The target is the Retrotransposon Copia-like N-terminal domain-containing protein from Manihot esculenta.

Target sequence: MANATNPTAANVTLDPELESALTLSNSDNPGIKLVSNLLIGPNYLFWTRSMTIALRAKDKLGFVIGKISKPNSDAPEYKKWITVDSMIISWILNSISRDLSDGFLYAPSAHDLWNDIARDLGKVMVLCFSKSRKNWLI

Starting binder: MTEDQKNYLRGIYRKIKEAPGLTAKELAIVLEALLNASEYAKKLLKELPPDVRDKLEEILEELKNAPPDASAEDEREELLEIIEKKIS

The two are predicted to dock like this:
């Protein structure tokens, strides 16, 4: 019986936060909508807050903010990572209005998708509220 | 096919090519996410030529019905082959 040797030491090497993030529950499926109101552009800041709360509740926020980055393809967590990342991409896209979603169809990761949305819509929203022109800022 | 339909298939191809060694459960999740990612993706799927559309849907259903821990490498290679024929 090797139970007494040190199976516990092997179990302690896993980061509990990473292990939780790589775990899908039975309720997790690609077709769910995380938020009741779709992203339509002007509601970007409200939508972002609602999505952040929903993703945190599922322990998946780290994928979109870049805290849980894509591992090397030979890493042991790679297959779980790619599966969960694909699920999150679907959740984000199902939370975007049809008129906007065709511009984001090809994002390679949830992190890239999140940043693409922030760049395209967050920048426009800030410029609309703060100034009537924009590019002269740079 | 339209350029939007070809780009849709290229996106699927790239993701599937990057995901070797998945189980049937894992590849089913990835493929279903790609095919049902948005209302626009569902529209493009419906408008694909029937031979590719029907095959994509058939492979997804086969993956969902397979033992969840089974290797999906045969299905992955079949997906890559059928898509490559349409986007070349």
């Amino acid at each position: 019986m090797a139970n007494a040797t040190n199976p516990t030491a092997a179990n302690v090497t896993l980061d509990p936060e990473l292990e939780s993030a790589l775990t899908l529950s039975n309720s997790d499926n690609p077709g769910i909508k995380l938020v009741s109101n779709l992203l339509i552009g002007p509601n970007y800041l409200f939508w972002t807050r609602s999505m952040t709360i929903a993703l945190r509740a599922k322990d998946k926020l780290g994928f979109v903010i870049g805290k849980i980055s894509k591992p090397n393809s030979d890493a042991p967590e790679y297959k779980k990572w790619i599966t969960v990342d694909s699920m999150i991409i679907s959740w984000i896209l199902n939370s975007i209005s049809r008129d906007l979603s065709d511009g984001f169809l090809y994002a390679p990761s949830a992190h890239d998708l999140w940043n693409d949305i922030a760049r395209d819509l967050g920048k426009v929203m800030v410029l609309c509220f703060s100034k009537s022109r924009k590019n002269w800022l740079i | 096919m339209t350029e939007d339909q070809k780009n849709y298939l290229r996106g699927i191809y790239r993701k599937i090519k990057e995901a070797p060694g998945l189980t049937a459960k894992e590849l089913a999740i990835v493929l279903e996410a790609l095919l049902n990612a948005s209302e626009y993706a569902k529209k493009l799927l419906k408008e694909l030529p029937p031979d590719v559309r029907d095959k994509l849907e058939e492979i997804l259903e086969e993956l969902k019905n397979a033992p969840p821990d089974a290797s999906a490498e045969d299905e992955r290679e079949e997906l890559l082959e059928i898509i490559e024929k349409k986007i070349s």

Every structure and outcome here comes from computation, with no affinity measured.

## Round 1: Y40D

The binder's Tyr40, in helix 3, rests against the target's Asp102. What happens with the mutation Y40D?

Result: It is predicted to impair binding, and the starting design remains the baseline. No reliable bound arrangement emerges. Aspartate probably gives up useful ring surface while bringing a negative charge toward another.

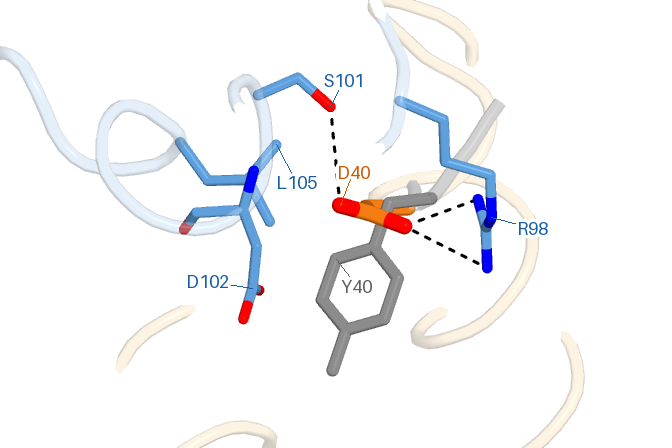
Y40D near the target's Arg98, Ser101, Asp102 and Leu105, with the old side chain gray, the new one orange and target residues blue. Here and below, any dashes link polar atoms that lie close in one sampled model; only those that persist from model to model count as bonds in the text.

## Round 2: V52I

Val52, in the binder's helix 4, has no lasting contact with the target. Does V52I matter?

Result: The mutation is predicted to be harmful and is dropped. Ile52 also stays off the interface, while the binder's Lys15 and Ser38 pick up contacts with the target's Ile82 and Leu93, respectively. These gains do not explain the decline.

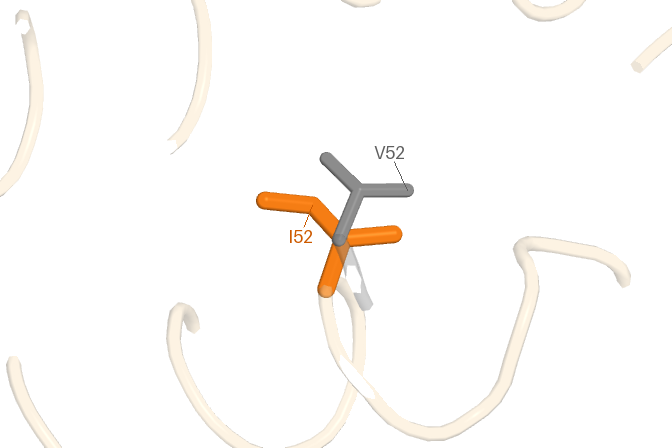
V52I, with no target residue close enough to draw.

## Round 3: E26Q

Glu26, in the binder's helix 2, lies against the target's Thr83. What does E26Q do?

Result: It is predicted to improve binding and becomes the baseline. Gln26 keeps the Thr83 contact, and the binder's Ser38 meets the target's Leu93, though that also happens with the unfavorable V52I. A neutral amide of similar length may suit this spot better, but the contacts leave the cause open.

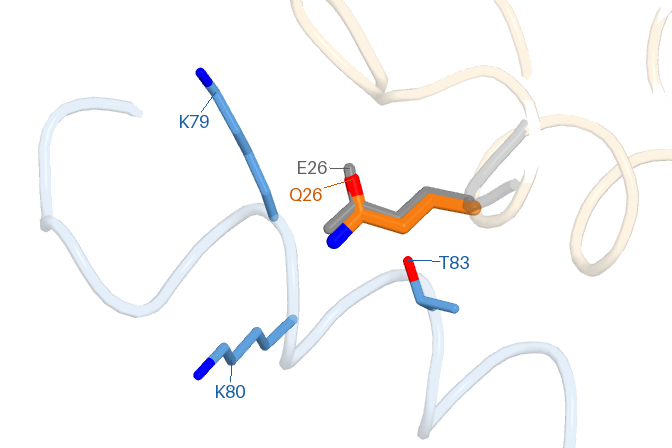
E26Q beside the target's Lys79, Lys80 and Thr83.

## Round 4: Q26F and E32K

In helix 2, the binder's Gln26 touches the target's Thr83, and its Glu32 touches the target's Pro30. How do Q26F and E32K fare together?

Result: The pair is predicted to impair binding severely, so the baseline stands. The binder has no dependable placement. Either the bulky ring or the charge reversal could be responsible.

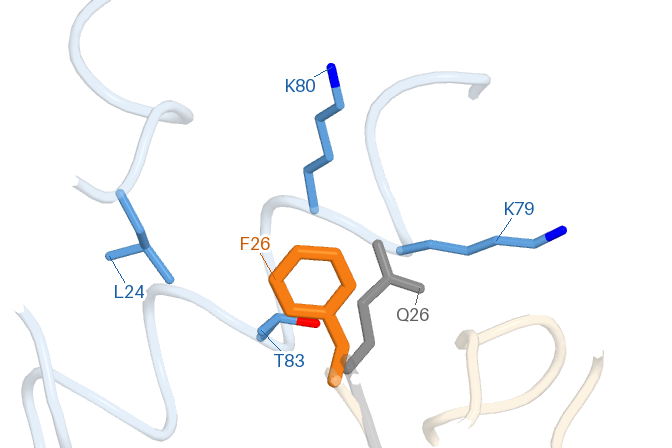
Q26F, overlaid on the baseline's pose, with the target's Leu24, Lys79, Lys80 and Thr83.

## Round 5: Q26T

What if Q26T alone replaces the binder's Gln26, which leans on the target's Thr83?

Result: This is predicted to be very harmful, and Gln26 stays. The complex cannot be modelled with confidence. Threonine is short and branches next to the backbone, so it may lack the reach of glutamine and glutamate, or sit poorly in the helix.

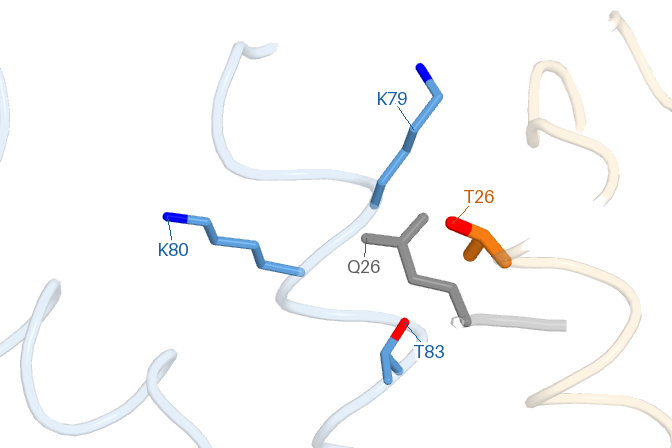
Q26T with the target's Lys79, Lys80 and Thr83.

## Round 6: K15H and A41M

The binder's Lys15, in helix 1, contacts the target's Ile82 and hydrogen-bonds to the backbone of its Pro108. Ala41, in binder helix 3, only grazes the target's Leu105. What follows from K15H with A41M?

Result: Predicted binding suffers greatly, and neither is kept. His15 rests on Pro108 without the hydrogen bond or the Ile82 contact. Met41 reaches the target's Leu93 and Leu105, while the binder's Ser38 leaves Leu93. The lost hydrogen bond is a plausible cause, though neither mutation is tested alone.

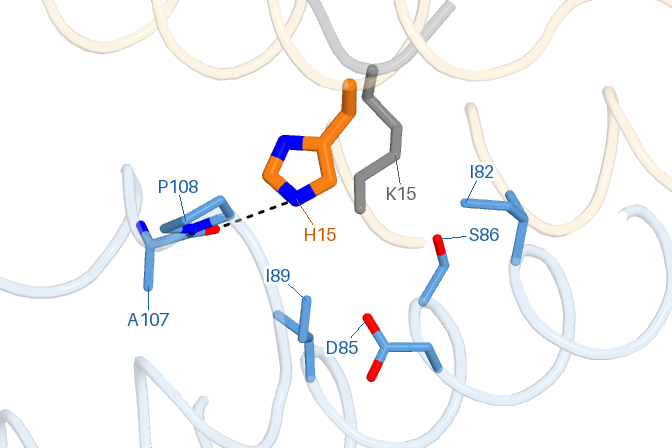
K15H among the target's Ile82, Asp85, Ser86 and Pro108.

## Round 7: K15I

How does K15I fare, given that the binder's Lys15 touches the target's Ile82 and bonds to its Pro108 backbone?

Result: The mutation is predicted to impair binding sharply and is discarded. No convincing docked structure results. Isoleucine offers a greasy surface, but its side chain cannot donate a hydrogen bond, which likely matters here.

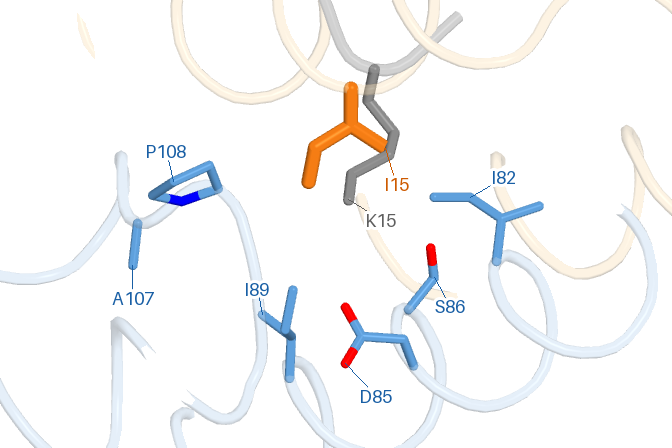
K15I near the target's Ile82, Asp85 and Pro108.

## Round 8: A19E and V30A

The binder's loop residue Ala19 brushes the target's Ile82. Val30, in binder helix 2, lightly touches the target's Ile82, Thr83 and Ser86. What comes of A19E plus V30A?

Result: Together they are predicted to be highly harmful, leaving the baseline unchanged. The binder's position becomes uncertain. A charge beside nonpolar Ile82 could be costly, as could a gap left by shrinking valine.

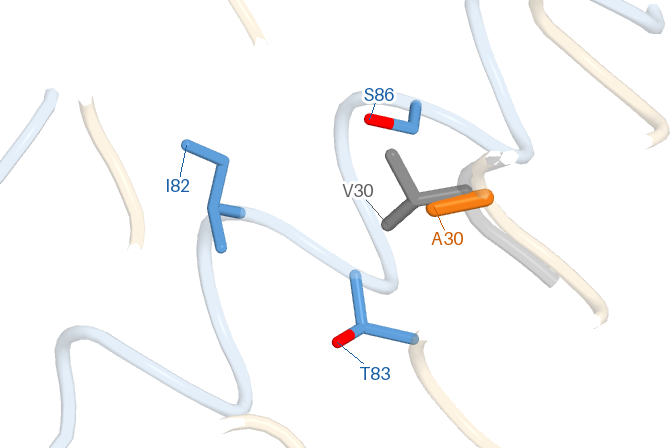
V30A, superimposed on the baseline's pose, with the target's Ile82, Thr83 and Ser86.

## Round 9: V30I and Y40W

The binder's Val30 skims the target's Ile82, Thr83 and Ser86, and its Tyr40 lies on the target's Asp102 and Leu105. How does enlarging both, with V30I and Y40W, turn out?

Result: A large loss of binding is predicted, and both are set aside. Ile30 settles against Thr83 and Ser86, but the binder's Ala33 loses Ser86, and Trp40 retains only Leu105. Extra bulk at either site may shift the fit.

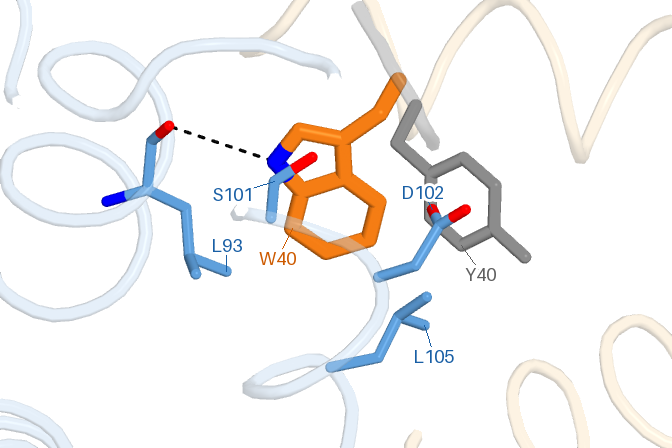
Y40W with the target's Leu93, Ser101, Asp102 and Leu105.

## Round 10: Y40Q

What does Y40Q do where the binder's Tyr40 meets the target's Asp102 and Leu105?

Result: It is predicted to impair binding badly, so tyrosine remains. No trustworthy complex is obtained. Since glutamine is neutral, charge repulsion cannot explain every setback here, and tyrosine's shape and flat surface probably count.

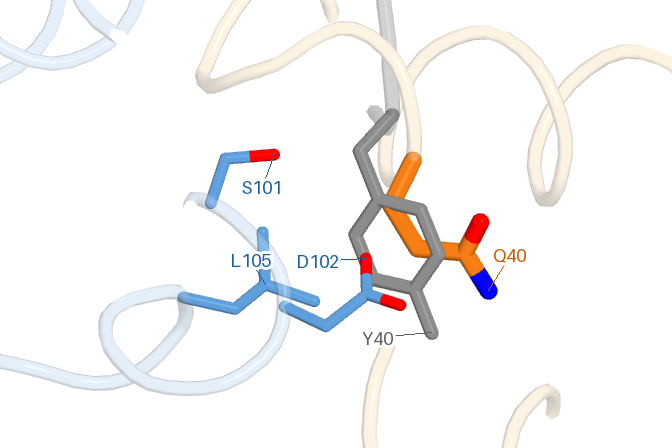
Y40Q beside the target's Ser101, Asp102 and Leu105.

## Round 11: I29T

Ile29, in the binder's helix 2, sits against the target's Thr83 and Met87. What is the effect of I29T?

Result: This mutation is predicted to be very harmful and goes no further. Thr29 touches Thr83 but no longer Met87, suggesting that the larger, nonpolar isoleucine is needed to cover the methionine.

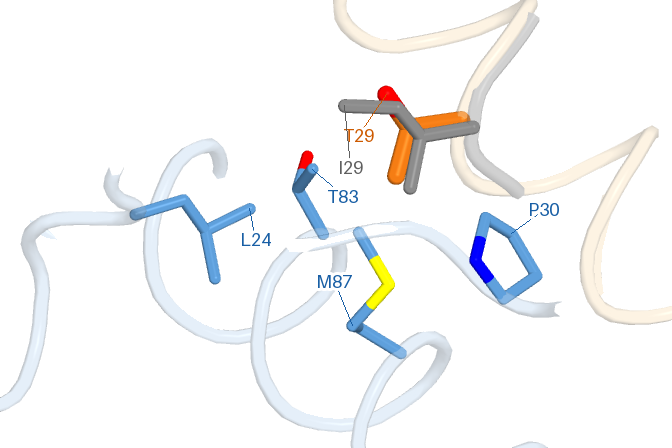
I29T among the target's Leu24, Pro30, Thr83 and Met87.

## Round 12: K15N

The binder's Lys15 spans the target's Ile82 and Pro108 backbone. How does the polar substitution K15N compare?

Result: It is predicted to impair binding heavily, and the baseline holds. The model finds no secure binding position. Asparagine can donate hydrogen bonds, but it is uncharged and probably too short to stand in for lysine.

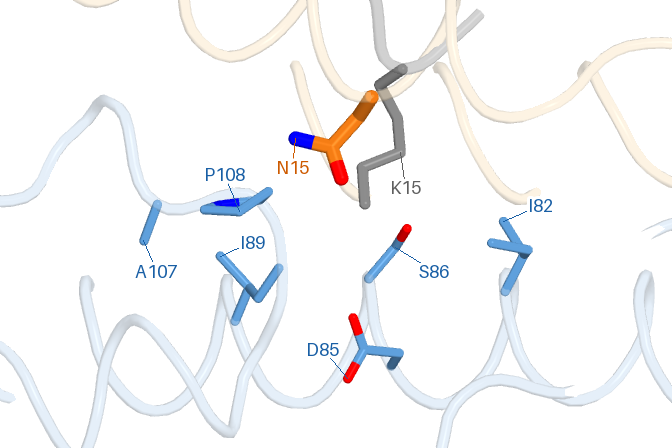
K15N near the target's Ile82, Asp85 and Pro108.

## Round 13: K15R

What about K15R, at the same binder lysine that contacts the target's Ile82 and Pro108 backbone?

Result: The mutation is predicted to be helpful and joins E26Q in the baseline. Arg15 preserves both contacts and adds a salt bridge to the target's Asp85. The binder's Arg14 also gains a hydrogen bond to the target's Tyr106 backbone. Arginine's long stem and broad, positive tip apparently serve several partners at once.

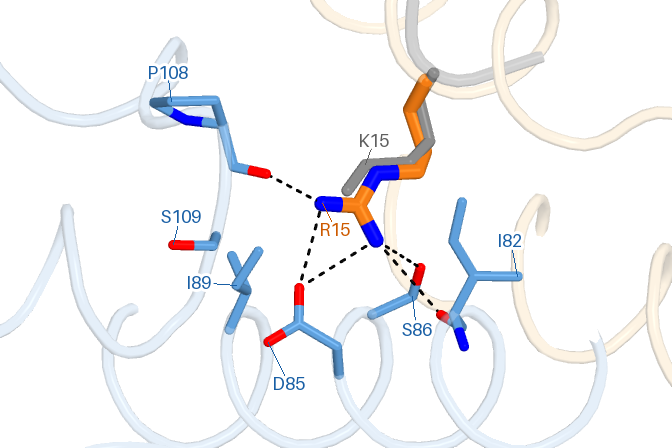
K15R with the target's Ile82, Asp85, Ser86 and Pro108.

## Round 14: R15F and A19L

The binder's Arg15 engages the target's Ile82, Asp85 and Pro108, and its Ala19 now nestles against Ile82 too. What happens with R15F and A19L?

Result: The combination is predicted to be severely harmful and is not retained. It yields no credible bound structure. Phenylalanine cannot make arginine's salt bridge or hydrogen bond, and leucine may crowd Ile82. Their effects cannot be separated.

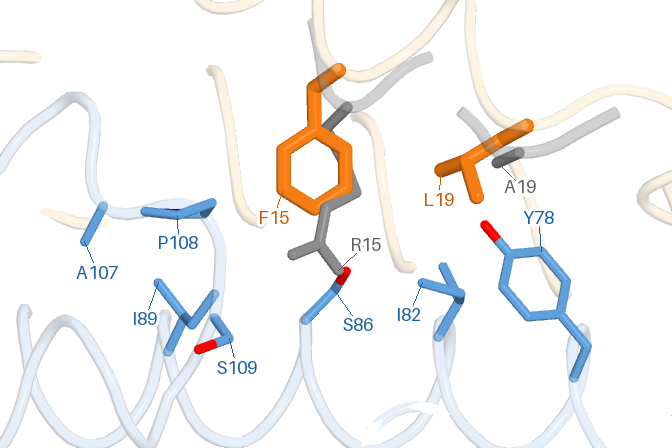
R15F and A19L near the target's Tyr78, Ile82, Ser86 and Pro108.

## Round 15: A19V

How does A19V alone affect the spot where the binder's Ala19 meets the target's Ile82?

Result: It is predicted to impair binding greatly, so alanine stays. Val19 touches both Ile82 and the target's Tyr78. The binder's Glu18 still hydrogen-bonds to Tyr78, but no longer through its own backbone. The binder's Arg14 and Val30 lose the target's Tyr106 and Ser86, respectively. Even modest added bulk seems to displace neighboring contacts.

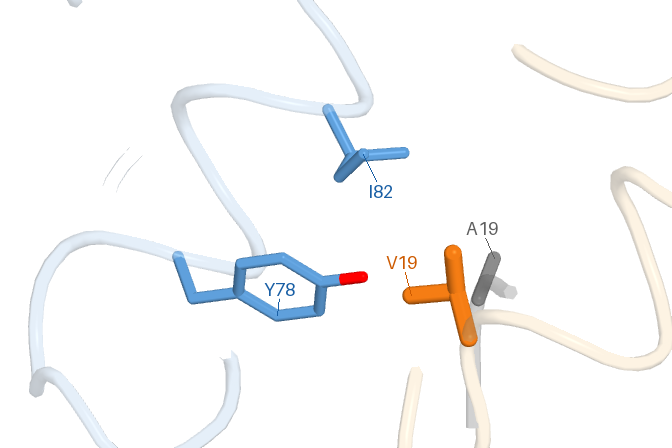
A19V beside the target's Tyr78 and Ile82.

## Round 16: E39P

Glu39, at the start of the binder's helix 3, makes only glancing contact with the target's Arg98. What does E39P change?

Result: It is predicted to be harmless but no real gain, and is not adopted. Pro39 rests on Arg98, and the binder's Tyr40 gains packing and a backbone hydrogen bond with the target's Ser101. The binder's Asn7 and Arg14 both lose the target's Tyr106. These changes may cancel, and proline is often tolerated where a helix begins.

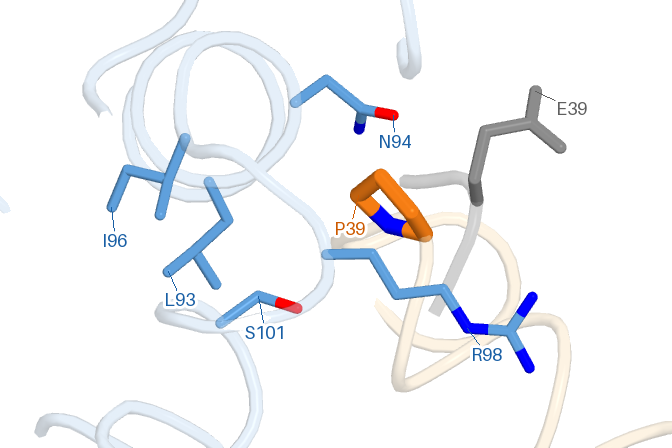
E39P with the target's Leu93, Asn94, Arg98 and Ser101.

## Round 17: A37G and S38G

In the binder's loop before helix 3, Ala37 lightly touches the target's Ser90 and Asn94, while Ser38 lies on the target's Leu93. What do A37G and S38G do together?

Result: They are predicted to improve binding substantially, and both enter the baseline. Gly37 skims Ser90, Leu93 and Asn94, and Gly38 trades the Leu93 contact for a backbone hydrogen bond to Asn94. Glycine's flexibility may let the loop fit more closely, though neither mutation can be credited alone.

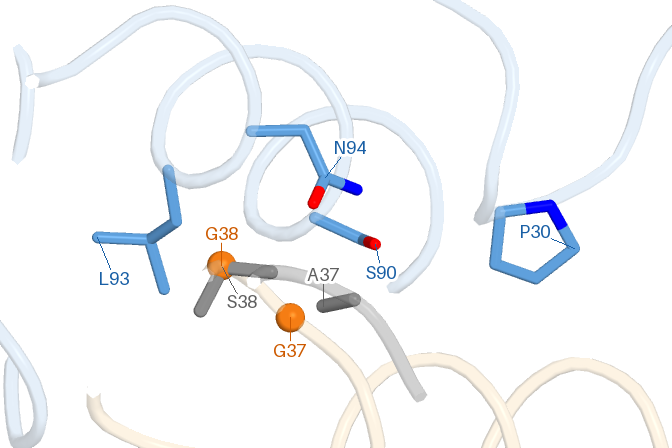
A37G and S38G near the target's Pro30, Ser90, Leu93 and Asn94.

## Round 18: E18F and E39K

Glu18, in the binder's helix 1, forms a salt bridge with the target's Lys70, bonds through its backbone to the target's Tyr78 and touches its Ile82. The binder's Glu39 rests on the target's Arg98. How do E18F and E39K perform?

Result: The pair is predicted to be very harmful, and both glutamates remain. Phe18 keeps only the backbone bond, while Lys39 still contacts Arg98. Losing the salt bridge may be to blame, as may pairing two positive charges.

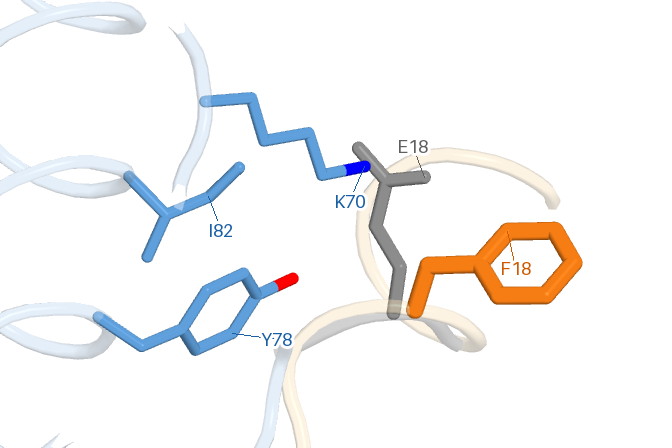
E18F with the target's Lys70, Tyr78 and Ile82.

## What does this target want from a binder?

The best design carries K15R, E26Q, A37G and S38G, and is predicted to bind much better than the starting one, with a confidently modelled interface.

Final binder: MTEDQKNYLRGIYRRIKEAPGLTAKQLAIVLEALLNGGEYAKKLLKELPPDVRDKLEEILEELKNAPPDASAEDEREELLEIIEKKIS

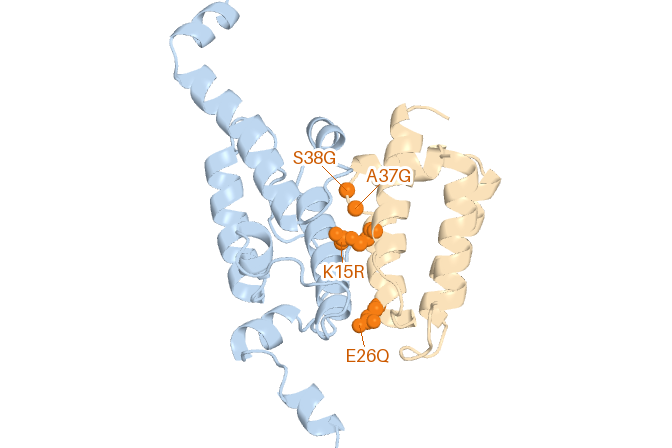
The final complex, with the target pale blue, the binder pale orange and side chains that differ from the start as orange spheres.

The predictions favor a long, positive side chain at binder position 15, ideally arginine, which in the final design reaches the target's Ile82, Asp85, Ser86 and Pro108. Nearby, they favor a small alanine at 19 against the target's Ile82. Glutamate at 18 pairs with the target's Lys70, although it is never replaced alone.

Along binder helix 2, the preferred residues are glutamine at 26 on the target's Thr83 and nonpolar isoleucine at 29 over its Thr83 and Met87. The binder's Val30, Glu32 and Ala33 complete that face, but their individual importance is untested. Further along, the predictions favor glycines at 37 and 38 beside the target's Asn94, and tyrosine at 40 across its Asp102 and Leu105. Binder position 39 tolerates proline.

The predictions argue against short or uncharged residues at binder position 15, extra bulk at 19, threonine at 26 or 29, and giving up tyrosine at 40. They also show that added contacts need not help, and that even a mutation away from the interface can carry a cost.